# Minibinder mutations against Cerebellin 11

Our target is Cerebellin 11 from Otophysi, possibly a single domain of it: MLQTFHEDPKEPYQLVENGHPMSPLRKSMSKDLTESPNPKVAFTASMSATESTNRGRFSTENKLIFDKVLTNIGNAYDPITGVFTAPVKGVYYFRYSGSAFSSHDMGLSIFKGTTRFVSSYEYNSGERNDQMANGAVMELDVGEEVHMRLWIRSWIFVDRRYNYSTFTVLKIYHVSLLC

We start from this minibinder: DSERQQRRLNAYISTFMDQLIAIVRKHYGTVSEKQVDKIVEIVNFALRIQGFEASKDELRRRLLAKLS

In silico complex, binder last:
């Protein structure tokens, strides 16, 4: 089985209707994707570091800020605060991945506002770095916020190059669950 | 290993289904046959992004069992 981030989340969305480039007026009308009935919202971000390191072990639960933006279609993720804010009501898919040395516990949670929504915990003592991923599907109203936290007394590895620790959000629009 | 991968796949299927069922029930009170098909499509989409594959027929069977 292959782990793929396919459909290239880095591919820009193309606004083309009926095979024709949009007129200047129509382009102006469509540039504000947050006001359309079904706007594209997709981001992936990682964490930057000058040197690869484990972050932790903290005495309190710590908000994770994915400051290294790889894709941010719809501008719904703020890499300064680490907060995703839903620009439109919808059903959203969330995925995160994390890495830690095998001797380092890693606990991660997605929060919807102040409510812990899903978690993952890696308690593994292999010879190599542990890698985990988890996902969640949730409905969000306009303005609802989602962020991630690192658990108390755990670590997350941040590397300089390979983006092992990521946070991804996609609005689900290809299937109308609630229509 | 293969068994660890299977346990992760099973956990993702169950988790995504529970989340989507809750969304549908919140809006409609029940899950219709049309909504079963929509839930299966979304679960399949999410699984592929997580790096897994499962047949839609198997996903449908599991969803119907969960709803019974």
């Amino acid at each position: 089985m292959l782990q793929t981030f396919h459909e290239d989340p880095k591919e820009p969305y193309q606004l083309v209707e009926n095979g024709h480039p949009m007129s200047p007026l129509r382009k102006s009308m469509s540039k504000d994707l947050t006001e359309s009935p079904n706007p594209k919202v997709a981001f992936t971000a990682s964490m930057s570091a000058t040197e690869s390191t484990n972050r932790g072990r903290f005495s309190t639960e710590n908000k994770l800020i994915f400051d290294k933006v790889l894709t941010n279609i719809g501008n719904a993720y703020d890499p300064i605060t680490g907060v995703f804010t839903a620009p439109v009501k919808g059903v959203y898919y969330f995925r995160y991945s994390g890495s830690a040395f095998s001797s380092h516990d890693m606990g991660l949670s997605i929060f919807k506002g102040t409510t812990r929504f899903v978690s993952s915990y890696e308690y593994n003592s292999g010879e190599r770095n542990d890698q985990m991923a988890n996902g969640a599907v949730m409905e969000l109203d306009v303005g609802e916020e989602v962020h991630m936290r690192l658990w108390i007394r755990s670590w997350i590895f941040v590397d300089r190059r390979y983006n092992y620790s990521t946070f991804t959000v996609l609005k689900i629009y290809h299937v109308s669950l609630l229509c | 290993d293969s068994e660890r991968q299977q346990r992760r796949l099973n956990a993702y299927i169950s988790t995504f289904m529970d989340q989507l069922i809750a969304i549908v029930r919140k809006h409609y009170g029940t899950v219709s046959e049309k909504q079963v098909d929509k839930i299966v499509e979304i679960v399949n989409f999410a699984l592929r992004i997580q790096g897994f594959e499962a047949s839609k027929d198997e996903l449908r069977r599991r969803l119907l069992a969960k709803l019974s």

All structures and binding changes here come from a model's predictions for each variant, and none is measured.

## Y12L/F45M

We begin with Y12L/F45M, which is predicted to bind better and becomes the current lead. On the binder's first helix, Tyr12 hydrogen-bonds to the backbone of target Ala133; Leu12 only grazes the target, and binder Arg8 takes over that bond. On the second helix, Met45 rests on target Ile172, whereas Phe45 lay against Leu170 and His174. Slimmer side chains may let the helices settle, but we cannot credit either mutation alone.

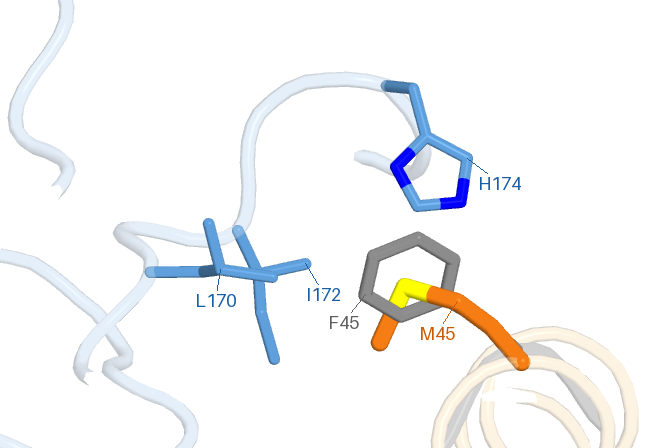
F45M, with the old side chain in gray, the new one in orange, and target Leu170, Ile172 and His174 in blue. Dashes in these pictures mark polar contacts in a single prediction; the discussion ignores those that don't recur across predictions.

## R4H/Q35I

R4H/Q35I ranks worse, so we keep the current lead. Shorter and mostly uncharged, histidine loses the salt bridge from binder Arg4 to target Glu122. Binder position 35, on the second helix, trades a glancing contact with target Leu177 for one with Leu178. The pose shifts, and binder Tyr28 loses its hydrogen bond to the Leu178 backbone. Either lost polar contact could matter.

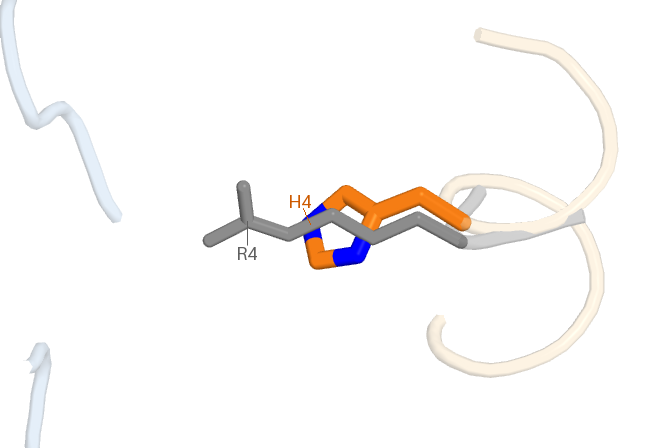
R4H, with the old binder overlaid on the new pose and no target residue near enough to draw.

## A46L

With A46L, predicted binding is essentially unchanged, and the current lead stays. Like alanine, leucine at this second-helix position sits against target Tyr93. However, its backbone hydrogen bond to Tyr93 disappears, and binder Ile42 and Met45 come off target Ile172. The extra hydrophobic bulk may simply offset what it displaces.

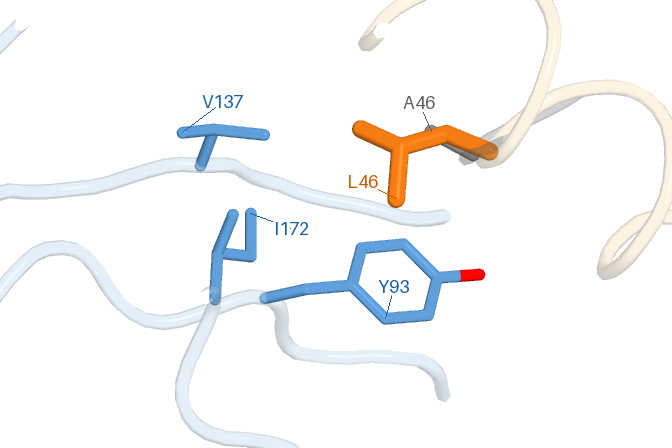
A46L beside target Tyr93, Val137 and Ile172.

## K38A

The K38A mutation is computed to be favorable, and we carry it forward. Binder Lys38, on the second helix, lies against target Ser176 and Leu177. Alanine keeps both and adds His174. As the pose adjusts, binder Gln35 hydrogen-bonds to the backbone of target Leu177, and binder Leu20 and Ile42 gain packing. Removing a long, charged side chain probably lets this target loop nestle closer.

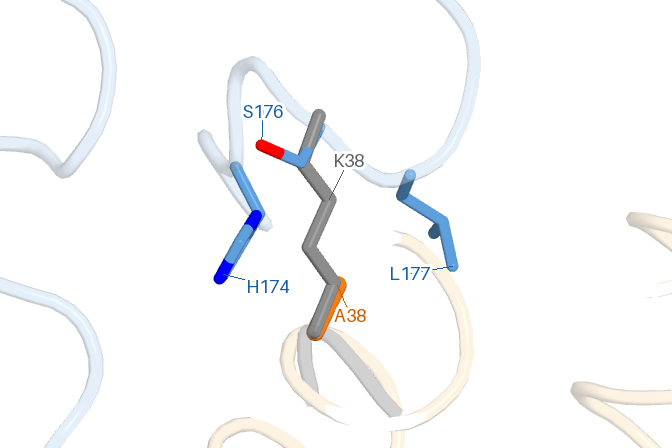
K38A near target His174, Ser176 and Leu177, with the old binder overlaid on the new pose.

## A46W

A46W is far less likely to bind, by the model, and we drop it. Binder Ala46 sits directly against target Tyr93, and with tryptophan there, no reliable pose emerges. We have no new contacts to read, but a spot that tolerates leucine plausibly lacks room for a rigid double ring.

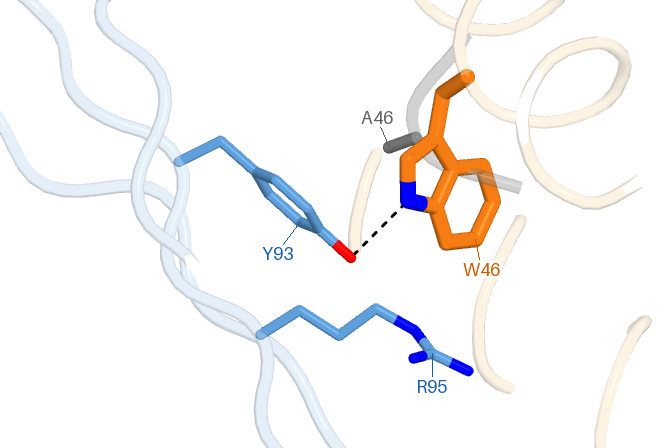
A46W beside target Tyr93 and Arg95.

## V24P

V24P ranks far worse, leaving the current lead in place. Binder Val24 touches target Leu177, while proline meets Leu178 in a shifted pose. Binder Leu20 also loses target Leu177, and binder Ile23 loses target Met138. Proline cannot donate a backbone hydrogen bond, so it likely distorts the first helix.

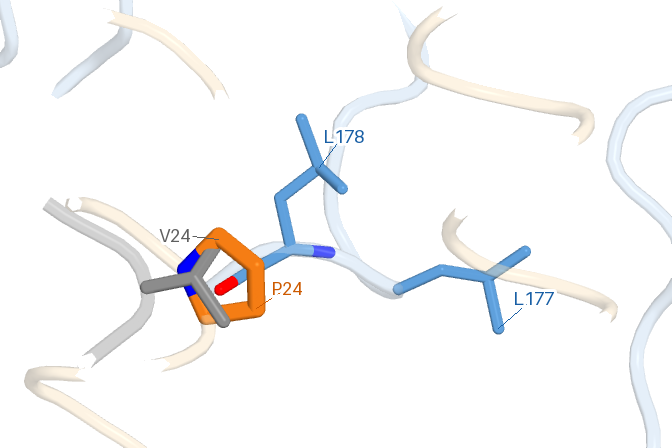
V24P with target Leu177 and Leu178.

## Y28N/Q50E

Predicted binding is sharply reduced for Y28N/Q50E, which we set aside. Binder Tyr28 covers target Leu178 and hydrogen-bonds to its backbone; the smaller asparagine merely brushes Cys179. On the second helix, Glu50 gains a salt bridge to target Arg95 but loses Gln50's bond to the Asn134 backbone, and the pose moves. The new charge pair apparently cannot repay these losses.

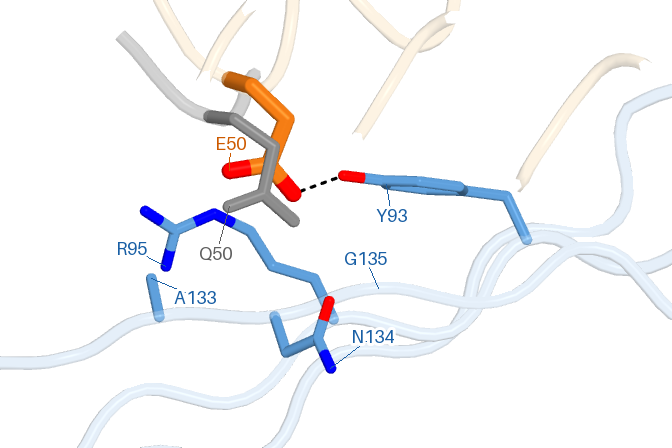
Q50E among target Tyr93, Arg95 and Asn134.

## R4K/A46L

Next, R4K/A46L is predicted to bind better and becomes the current lead. Binder Arg4 has by now lost steady contact with the target, and lysine restores the salt bridge to target Glu122. Binder Leu46 reaches both Tyr93 and Ile172 on the target. A46L alone was neutral earlier, but that was before K38A, so the gain could come from the lysine, a better-seated leucine, or both.

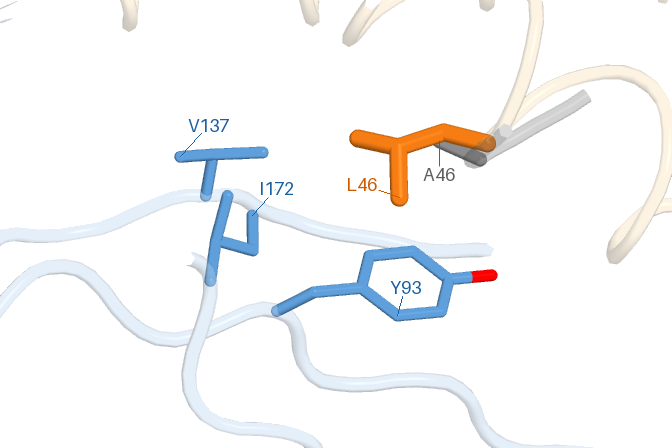
A46L with target Tyr93, Val137 and Ile172.

## I23Y/H27W

I23Y/H27W is computed to be strongly unfavorable and is not kept. On the binder's first helix, Ile23 fits among target Val91, Met138, Glu139 and Leu178, while His27 hydrogen-bonds to Glu139. With both enlarged, the model cannot place the binder with confidence. Crowding is a reasonable guess, though either ring could be responsible.

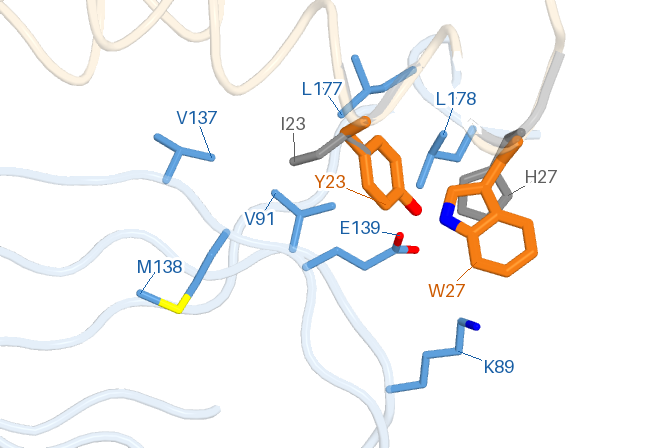
I23Y/H27W overlaid on the earlier design's pose, near target Val91, Met138, Glu139 and Leu178.

## H27R

H27R is predicted to bind much worse, so the current lead holds. Arginine replaces histidine's hydrogen bond to target Glu139 with a salt bridge, but it also brings positive charge near target Lys89. Binder positions 23, 27 and 28 all lose their packing on target Leu178. Repulsion and a loosened loop probably outweigh the bridge.

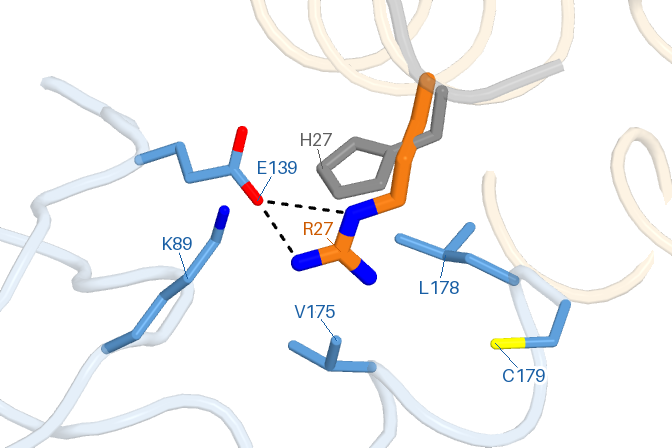
H27R with target Lys89, Glu139 and Leu178.

## K4T/I23M

The K4T/I23M design ranks far worse and is discarded. Binder Thr4 cannot form lysine's salt bridge to target Glu122. Binder Met23 keeps the same neighbors as isoleucine, yet binder Ile42 and Leu46 lose target Ile172. The missing bridge echoes R4H, although we cannot separate its effect from methionine's greater flexibility.

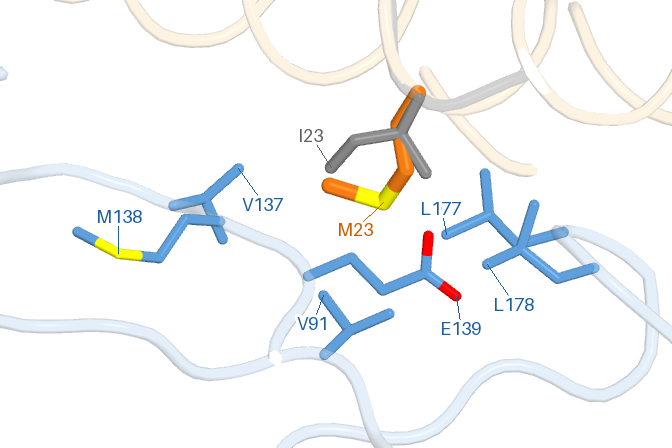
I23M among target Val91, Met138, Glu139 and Leu178, with the old binder overlaid on the new pose.

## E41L/L46E

By the model, E41L/L46E is much less likely to bind, and the current lead stands. On the second helix, binder Glu41 hydrogen-bonds to target His174, and binder Leu46 lies against target Tyr93 and Ile172. The variant yields no trustworthy pose. Leucine cannot make that hydrogen bond, and glutamate would put charge into a hydrophobic patch; either could explain the result.

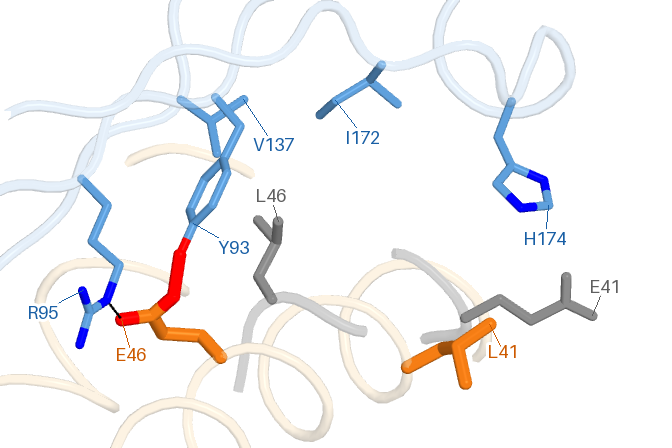
E41L/L46E near target Tyr93, Ile172 and His174.

## H27N/Q35N

For H27N/Q35N, predicted binding is reduced, and we move on without it. Binder Asn27 still hydrogen-bonds to target Glu139 but lacks histidine's packing on Leu178. Binder Asn35, one carbon shorter than glutamine, loses the bond to the backbone of target Leu177. New contacts, including a salt bridge from binder Lys26 to target Glu139, do not seem to compensate.

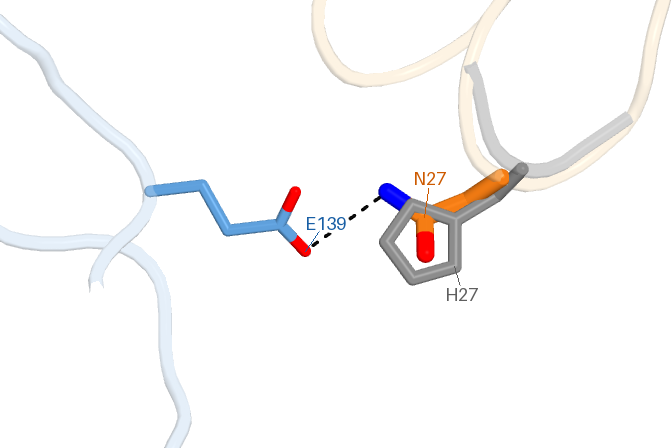
H27N beside target Glu139, with the old binder overlaid on the new pose.

## L12P/Q19L

L12P/Q19L is computed to be highly unfavorable, so neither mutation stays. Binder Pro12 loses leucine's light contact and may bend the first helix, which would fit the loss of binder Lys4's salt bridge and Arg8's hydrogen bond. Further along, binder Leu19 touches target Phe117 and Val137 but cannot reproduce glutamine's hydrogen bond to the Val137 backbone.

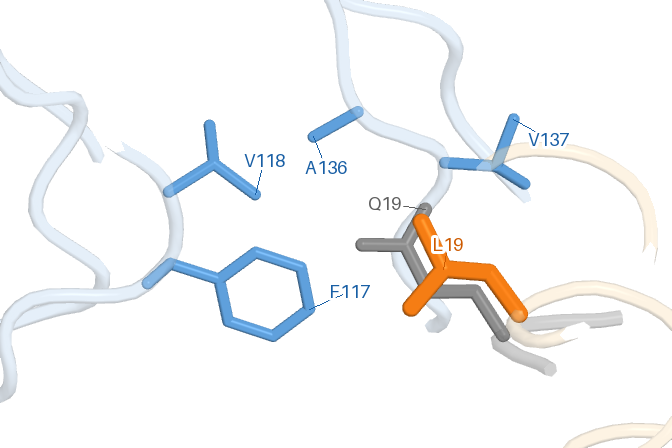
Q19L with target Phe117, Ala136 and Val137.

## Y28N/Q50E

Tried on the current lead, Y28N/Q50E again ranks far worse and is left behind. Binder Asn28 now hydrogen-bonds to the backbone of target Leu178, but it loses tyrosine's packing there and its bond to Cys179. Binder Glu50 once more exchanges the bond to target Asn134 for a salt bridge with Arg95. As before, the cost could lie with either mutation.

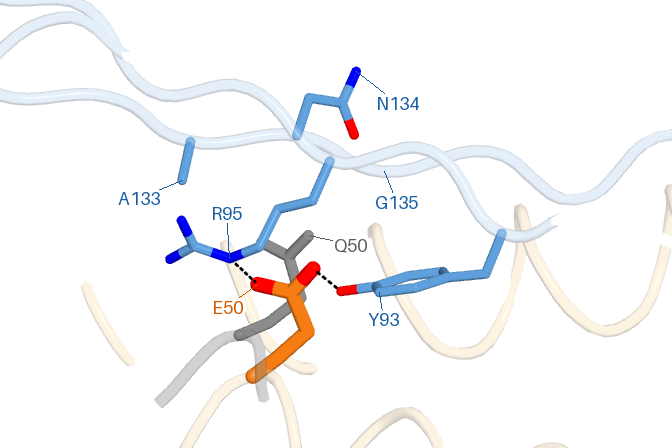
Q50E beside target Tyr93, Arg95 and Asn134.

## What the predictions favor

The best design carries R4K/Y12L/K38A/F45M/A46L and is predicted to bind far better than the start, with a confidently modelled interface: DSEKQQRRLNALISTFMDQLIAIVRKHYGTVSEKQVDAIVEIVNMLLRIQGFEASKDELRRRLLAKLS

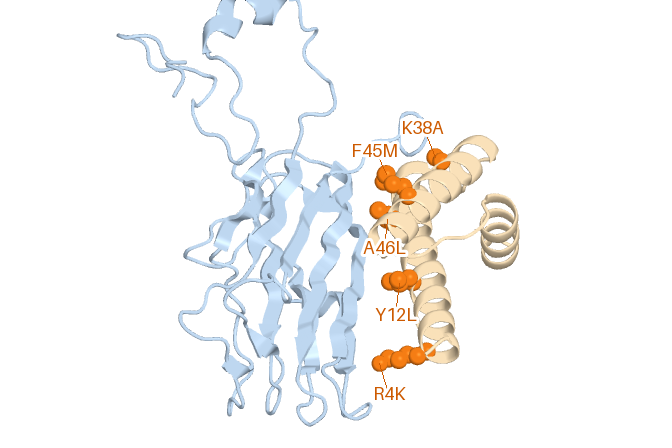
The final complex, with the target in pale blue, the binder in pale orange, and side chains that differ from the start as orange spheres.

The predictions favor a hydrophobic core, with binder Phe16, Leu20, Ile23, Leu46 and Ile49 covering the target strands around Val91, Tyr93 and Val137. The target loop from Ile172 to Cys179 appears to want close packing from binder Val24, Tyr28 and Ile42, with a small side chain at 38.

Around that core, the favored design has polar groups of suitable reach. Binder Arg8, Gln19, Tyr28, Gln35 and Gln50 hydrogen-bond to the target backbone, while binder Lys4, His27 and Glu41 pair with target Glu122, Glu139 and His174, respectively. Many of these positions were changed only in pairs or not at all, so their individual importance remains uncertain.

The model argues against proline in the first helix, tryptophan at 46 and arginine at 27, and more tentatively against aromatic bulk at 23 or charge at 46. Against this target, it does not favor a new salt bridge that comes at the expense of loop packing or backbone hydrogen bonds.